Student: What surface of the target does this binder cover?

Tutor: It covers an exposed strand edge, with the neighboring helices and loops, on an 8-oxo-dGTP diphosphatase from the Terrabacteria group. The structures and effects on binding we discuss all come from computation, not experiment.

Student: Here is the target sequence: MKSYNCIIVLNKEKDRILFCKRMKDPYEGLYNFVGGKIEEGEDSLAAAYRELYEETGITDKDIILYPFMDYIWHFQQIRMEVYVGVLKNEVELQREKHPLCWLDFSQDFFDMKLFAGEGNIGHMIEILKMTKLSD

And here is the starting minibinder, of 69 residues: PTLIRRFELDGETESLTIVPDEDGETVVVTVSRISPEGRIVAHPVGVPAERADEAVEELLRKAREEVRR

How do they fit together?

Tutor: The binder's fourth strand pairs with the backbone of target D70 and I72, while its other strands lie against target F110 and the helix bearing N120 and H123. Every residue we mention numbered 67 or higher is the target's. We compare each variant with the working design, the best one so far.

Student: What happens with T to I at position 17, V to I at 28 and A to S at 42, all in the binder's sheet?

Tutor: Predicted affinity decreases, so the starting sequence stays. I17 cannot make threonine's hydrogen bond to target H123 and leaves F110, while binder T30 loses its bond to N120. I28 remains marginal and S42 preserves the strand pairing. The missing hydrogen bonds may be responsible, but no substitution is isolated.

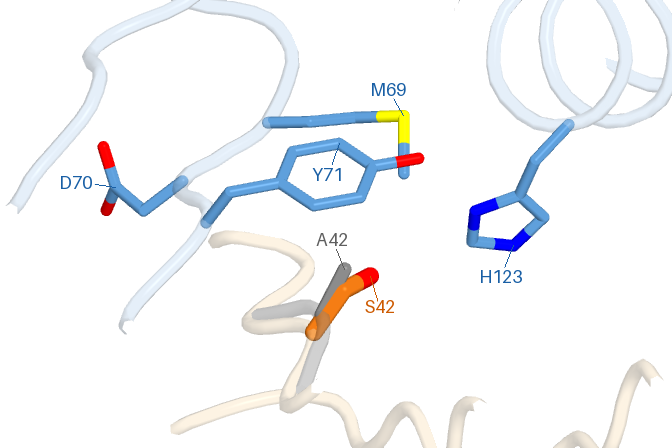
A to S at position 42 beside target M69, D70, Y71 and H123, with the old side chain gray, the new one orange and target residues blue. In every panel, a dashed line is a polar contact in that particular model; a bond that most other predictions lack is treated as absent in the text.

Student: And K to L at position 62 with E to M at 66, in the binder's helix?

Tutor: Computed binding goes up, and this becomes the working design. Neither original residue touches the target consistently, whereas both replacements rest against target H74. Nonpolar side chains plausibly suit the face of that ring.

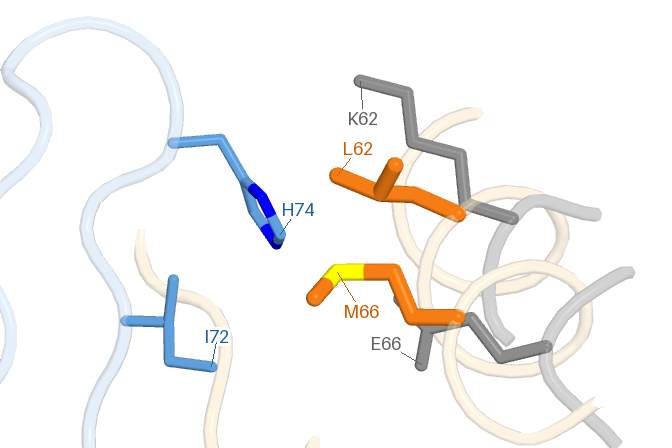
K to L at position 62 and E to M at 66, near target I72 and H74.

Student: What about T to A at position 30, in the third strand, with M to E at 66?

Tutor: The pair is predicted to be damaging and is dropped. A30 still meets target H123 but has no hydroxyl for N120. E66 gives up methionine's contact with H74 and only grazes I72. Either loss could contribute.

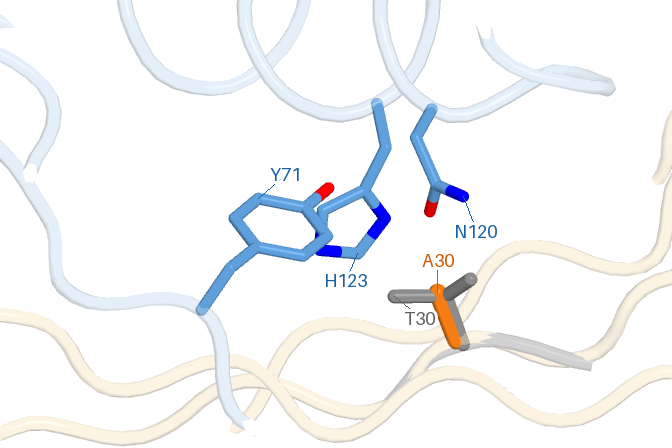
T to A at position 30, with target Y71, N120 and H123.

Student: How does V to T at position 19, in the second strand, fare?

Tutor: It is predicted to be tolerated, with no gain, so valine stays. Threonine keeps the contacts with target M112 and G119 but loses F110. Its similar branched shape may be enough here.

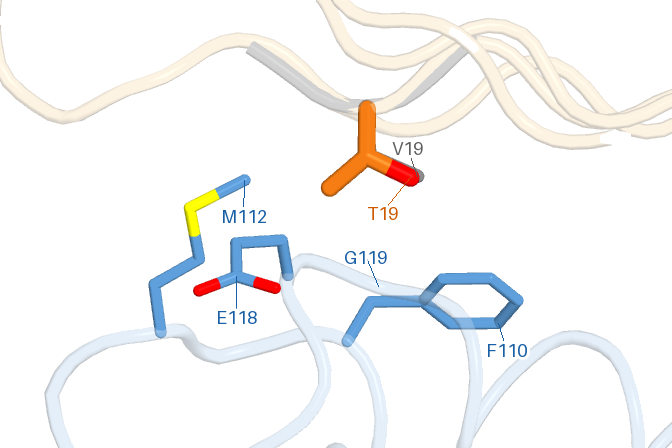
V to T at position 19 among target F110, M112, E118 and G119.

Student: Suppose we combine R to M at position 39 and I to L at 40, in the fourth strand, with L to S at 62.

Tutor: Computed binding goes down sharply, and none is kept. M39 touches target M69 but forfeits arginine's salt bridge to D70, and the small S62 no longer reaches H74. L40 behaves much like isoleucine, so suspicion falls on the other two, without proof.

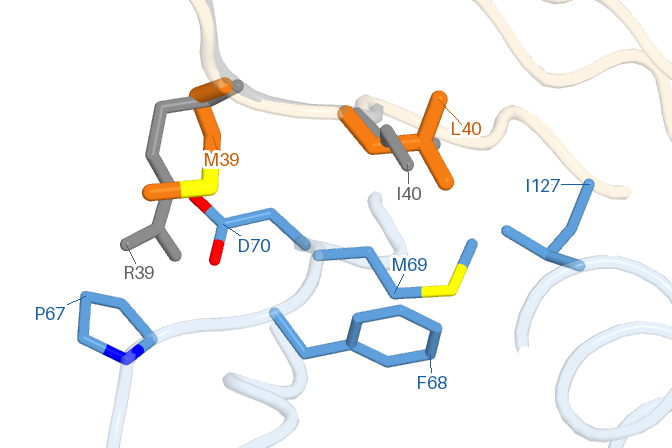
R to M at position 39 and I to L at 40, with target P67, F68, M69, D70 and I127.

Student: What does S to Y at position 15, in the second strand, do?

Tutor: Predicted affinity is about level, and serine remains. Serine only brushes the target helix, while tyrosine lies against I127 and M130. Added contact does not always bring a predicted benefit.

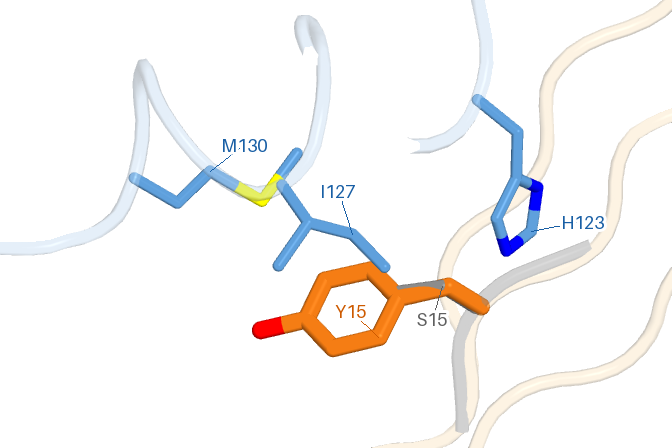
S to Y at position 15, near target H123, I127 and M130.

Student: And T to H at position 30, V to A at 41 and A to I at 42, across the third and fourth strands?

Tutor: Predicted affinity decreases, leaving the working design unchanged. The binder shifts, with A41 taking over the backbone pairing from position 42 and I42 left at the margin. H30 hydrogen-bonds to target Y71 and the E118 backbone instead of N120, and binder R39 loses its salt bridge. The new contacts apparently fail to repay the rearrangement.

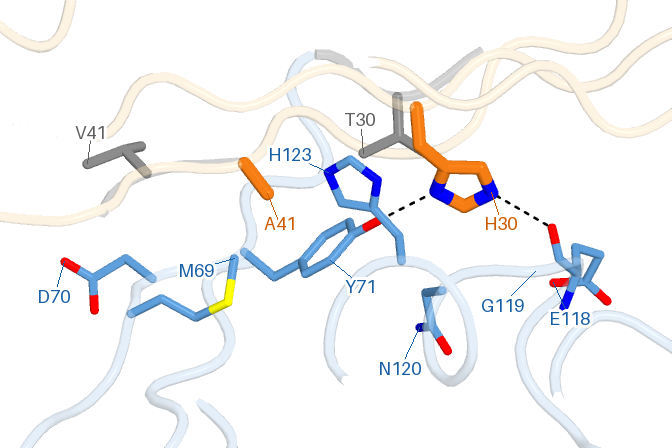
T to H at position 30 and V to A at 41, with target M69, D70, Y71, E118, G119, N120 and H123.

Student: What about D to Q at position 21, in a binder loop?

Tutor: Predicted affinity increases greatly, and Q21 joins the working design. Aspartate hardly reaches target M112, whereas glutamine lies against E118 and hydrogen-bonds to its backbone. Glutamine is longer, can donate a hydrogen bond and brings no negative charge toward that glutamate, all of which may help. Next door, binder E22 moves from target K113 to M112.

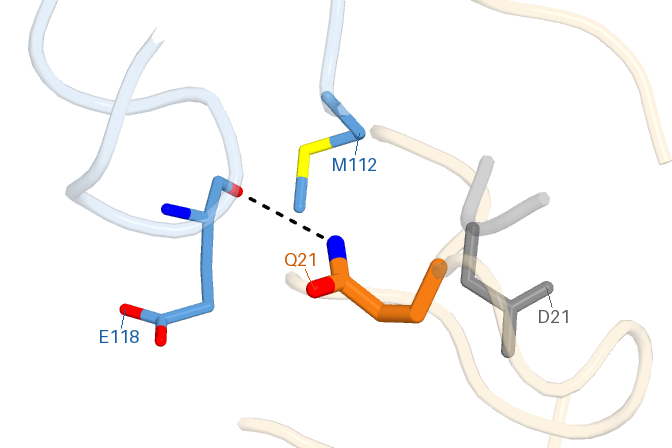
D to Q at position 21, beside target M112 and E118.

Student: How about E to V at position 14 and H to V at 43, in the sheet, with M to E at 66?

Tutor: The combination is predicted to be advantageous, and all three carry forward. Position 14 stays off the target, position 43 stays peripheral, and E66 settles against I72, which methionine only skims in the working design. Contacts along the binder's first strand also rearrange. None of this clearly explains the gain, though valine generally favors strands.

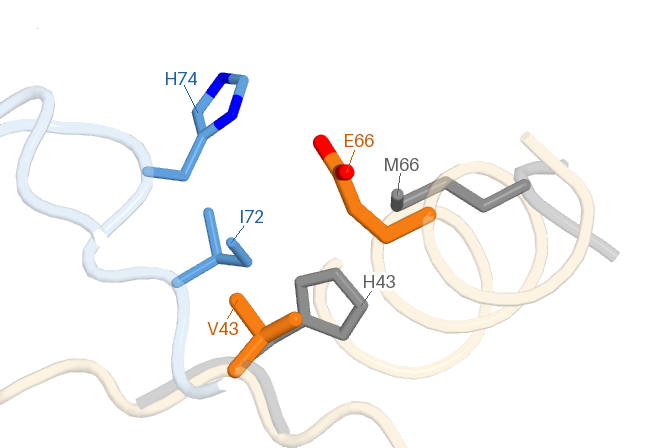
M to E at position 66 and H to V at 43, near target I72 and H74.

Student: What follows from I to W at position 4, in the first strand, with Q to V at 21 and I to D at 40?

Tutor: Computed binding goes down a long way, so the variant is set aside. W4 trades target F110 for E126 and M130, and V21 loses the bond to E118. D40 keeps its backbone pairing but loses F68 and I127. A charge probably suits that nonpolar patch poorly, although all three may share the cost.

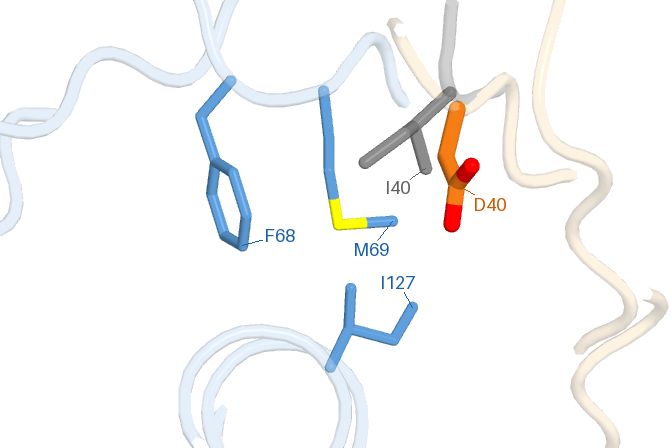
I to D at position 40, with target F68, M69 and I127.

Student: And S to Y at position 32 alone, in the third strand?

Tutor: It is predicted to be severely damaging, and serine stays. Tyrosine still hydrogen-bonds to target H123 and adds M69 and I127. However, binder I4 leaves F110, V19 leaves G119, and Q21 loses its bond to E118. The large ring seems to disturb how the rest of the binder sits.

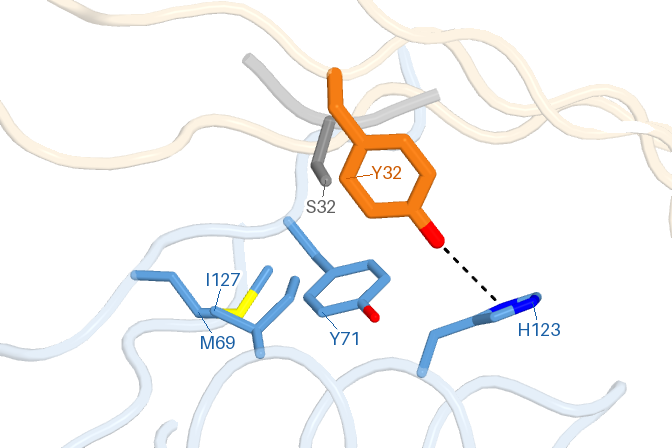
S to Y at position 32 among target M69, Y71, H123 and I127.

Student: What of Q to V at position 21, with V to L at 31 and R to H at 39 in the sheet?

Tutor: There is a large decrease in predicted affinity, and nothing carries forward. V21 cannot bond to the target E118 backbone, H39 loses the salt bridge to D70, and position 31 has no stable contact either way. Both polar links may matter, but their effects cannot be separated here.

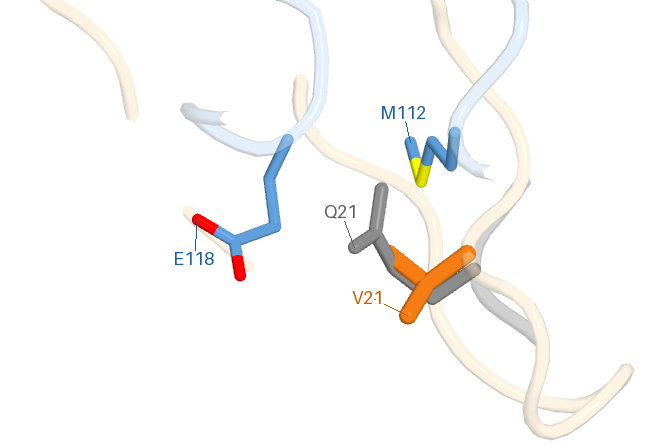
Q to V at position 21, near target M112 and E118.

Student: Take L to K at position 16 and T to E at 17, in the second strand, with P to S at 44, in the fourth.

Tutor: Computed binding goes down steeply, so the working design stands. K16 is off the target, and E17 retains threonine's contacts. S44 replaces proline's packing against target Y71 with a hydrogen bond and adds backbone pairing with I72 and H74. These local contacts explain little, but binder Q21 and T30 lose their bonds to E118 and N120, which may contribute.

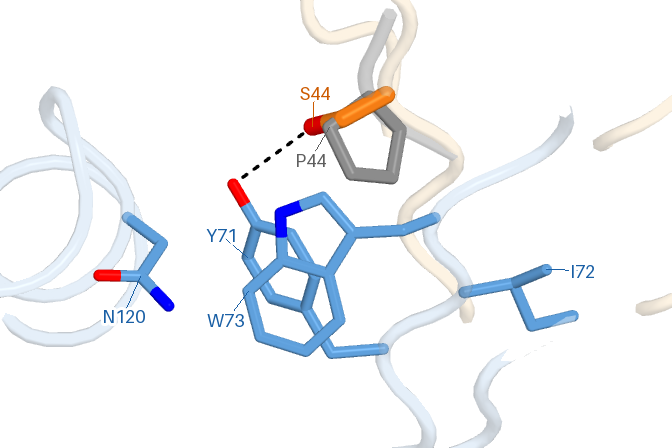
P to S at position 44, with target Y71, I72, W73 and N120.

Student: What does L to M at position 62, in the helix, give?

Tutor: Computed binding holds roughly steady, and leucine is retained. Both side chains lean on target H74, suggesting that either nonpolar residue can serve.

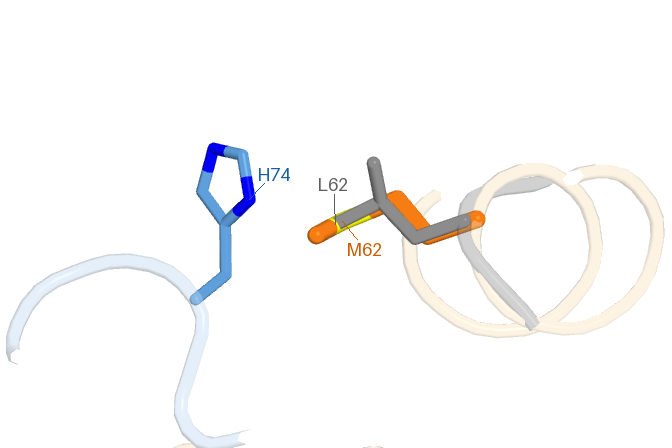
L to M at position 62, beside target H74.

Student: And T to Y at position 17 by itself?

Tutor: Predicted affinity decreases greatly, so threonine stays. Tyrosine extends to target E126 and I127 but loses the hydrogen bond to H123, and binder T30 loses Y71 and N120. I infer that this site is a poor fit for a bulky ring.

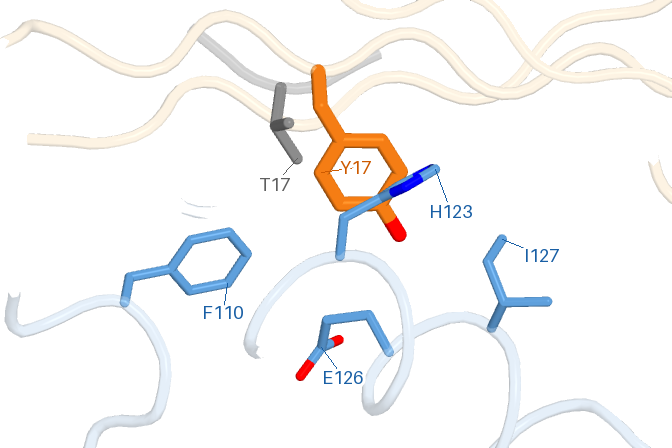
T to Y at position 17 among target F110, H123, E126 and I127.

Student: How do I to V at position 34, in the third strand, and A to M at 42 fare?

Tutor: They are predicted to be very damaging and are discarded. V34 loses only glancing contacts with target I127 and M130. M42 keeps the strand pairing and reaches beyond Y71 to M69, N120, H123 and M124, while binder T30 loses Y71 and N120. Methionine may be crowding out its neighbor, though it is not tested alone.

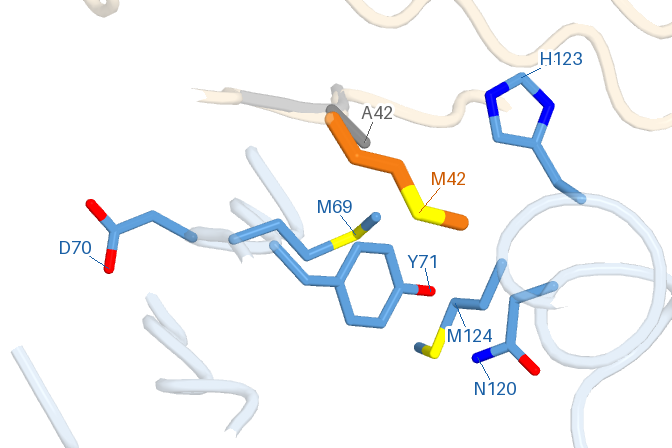
A to M at position 42, with target M69, D70, Y71, N120, H123 and M124.

Student: What about P to R at position 44?

Tutor: It is predicted to be tolerated, without advantage, so proline remains. Arginine keeps target Y71 and W73, pairs through its backbone with I72 and H74, forms a salt bridge with E118, and hydrogen-bonds to N120 and the G117 backbone. Meanwhile binder Q21 and T30 lose their bonds to E118 and N120, so gains and losses may cancel.

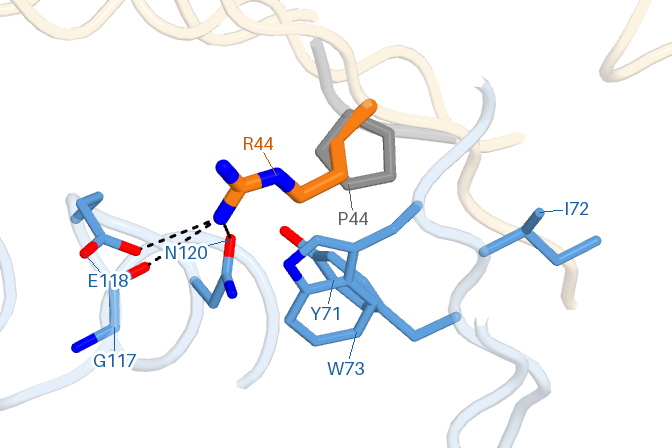
P to R at position 44 among target Y71, I72, W73, G117, E118 and N120.

Student: And E to Q at position 22, in the loop?

Tutor: Predicted affinity is essentially unchanged, and glutamate stays. Both residues rest against target M112, so the charge appears dispensable.

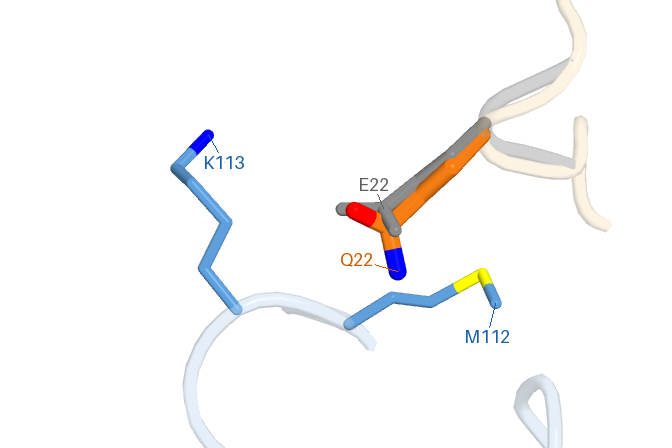
E to Q at position 22, near target M112 and K113.

Student: Which design comes out best overall?

Tutor: It is the one with E to V at position 14, D to Q at 21, H to V at 43 and K to L at 62, with position 66 back at glutamate. Its predicted affinity is far above that of the start, and its interface is modelled with confidence.

Its sequence is: PTLIRRFELDGETVSLTIVPQEDGETVVVTVSRISPEGRIVAVPVGVPAERADEAVEELLRLAREEVRR

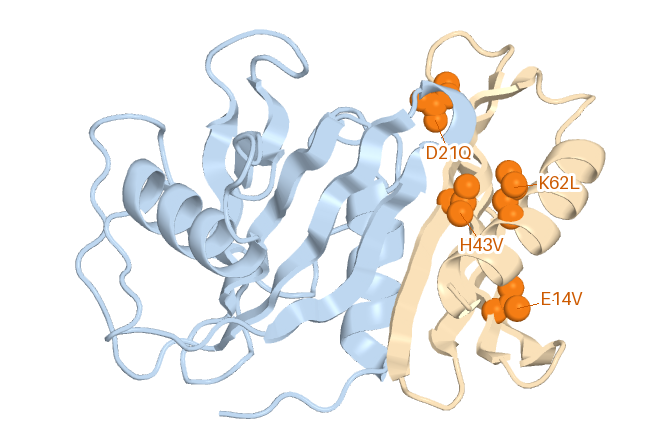
The whole final complex, with the target pale blue, the binder pale orange and side chains that differ from the start as orange spheres.

Student: So what does this target want from a binder?

Tutor: The predictions favor a strand that pairs with target D70 and I72 through binder I40 and A42. Around it, they favor a nonpolar residue at 40 against F68, M69 and I127, arginine at 39 for D70, and leucine or methionine at 62 against H74. Proline or arginine at 44 can cover Y71 and W73. Several of these preferences rest on combined substitutions.

Toward the target's loop and helix, the clearest single predicted gain is glutamine at 21, reaching the E118 backbone. Small hydroxyl-bearing residues are favored at binder positions 17, 30 and 32, bonding to H123 and N120, while binder I4 and V19 cover F110.

The predictions argue against bulky rings at 17 and 32 and, less certainly, a long side chain at 42 or a charge at 40. They favor keeping the existing hydrogen bonds over adding contacts that displace them.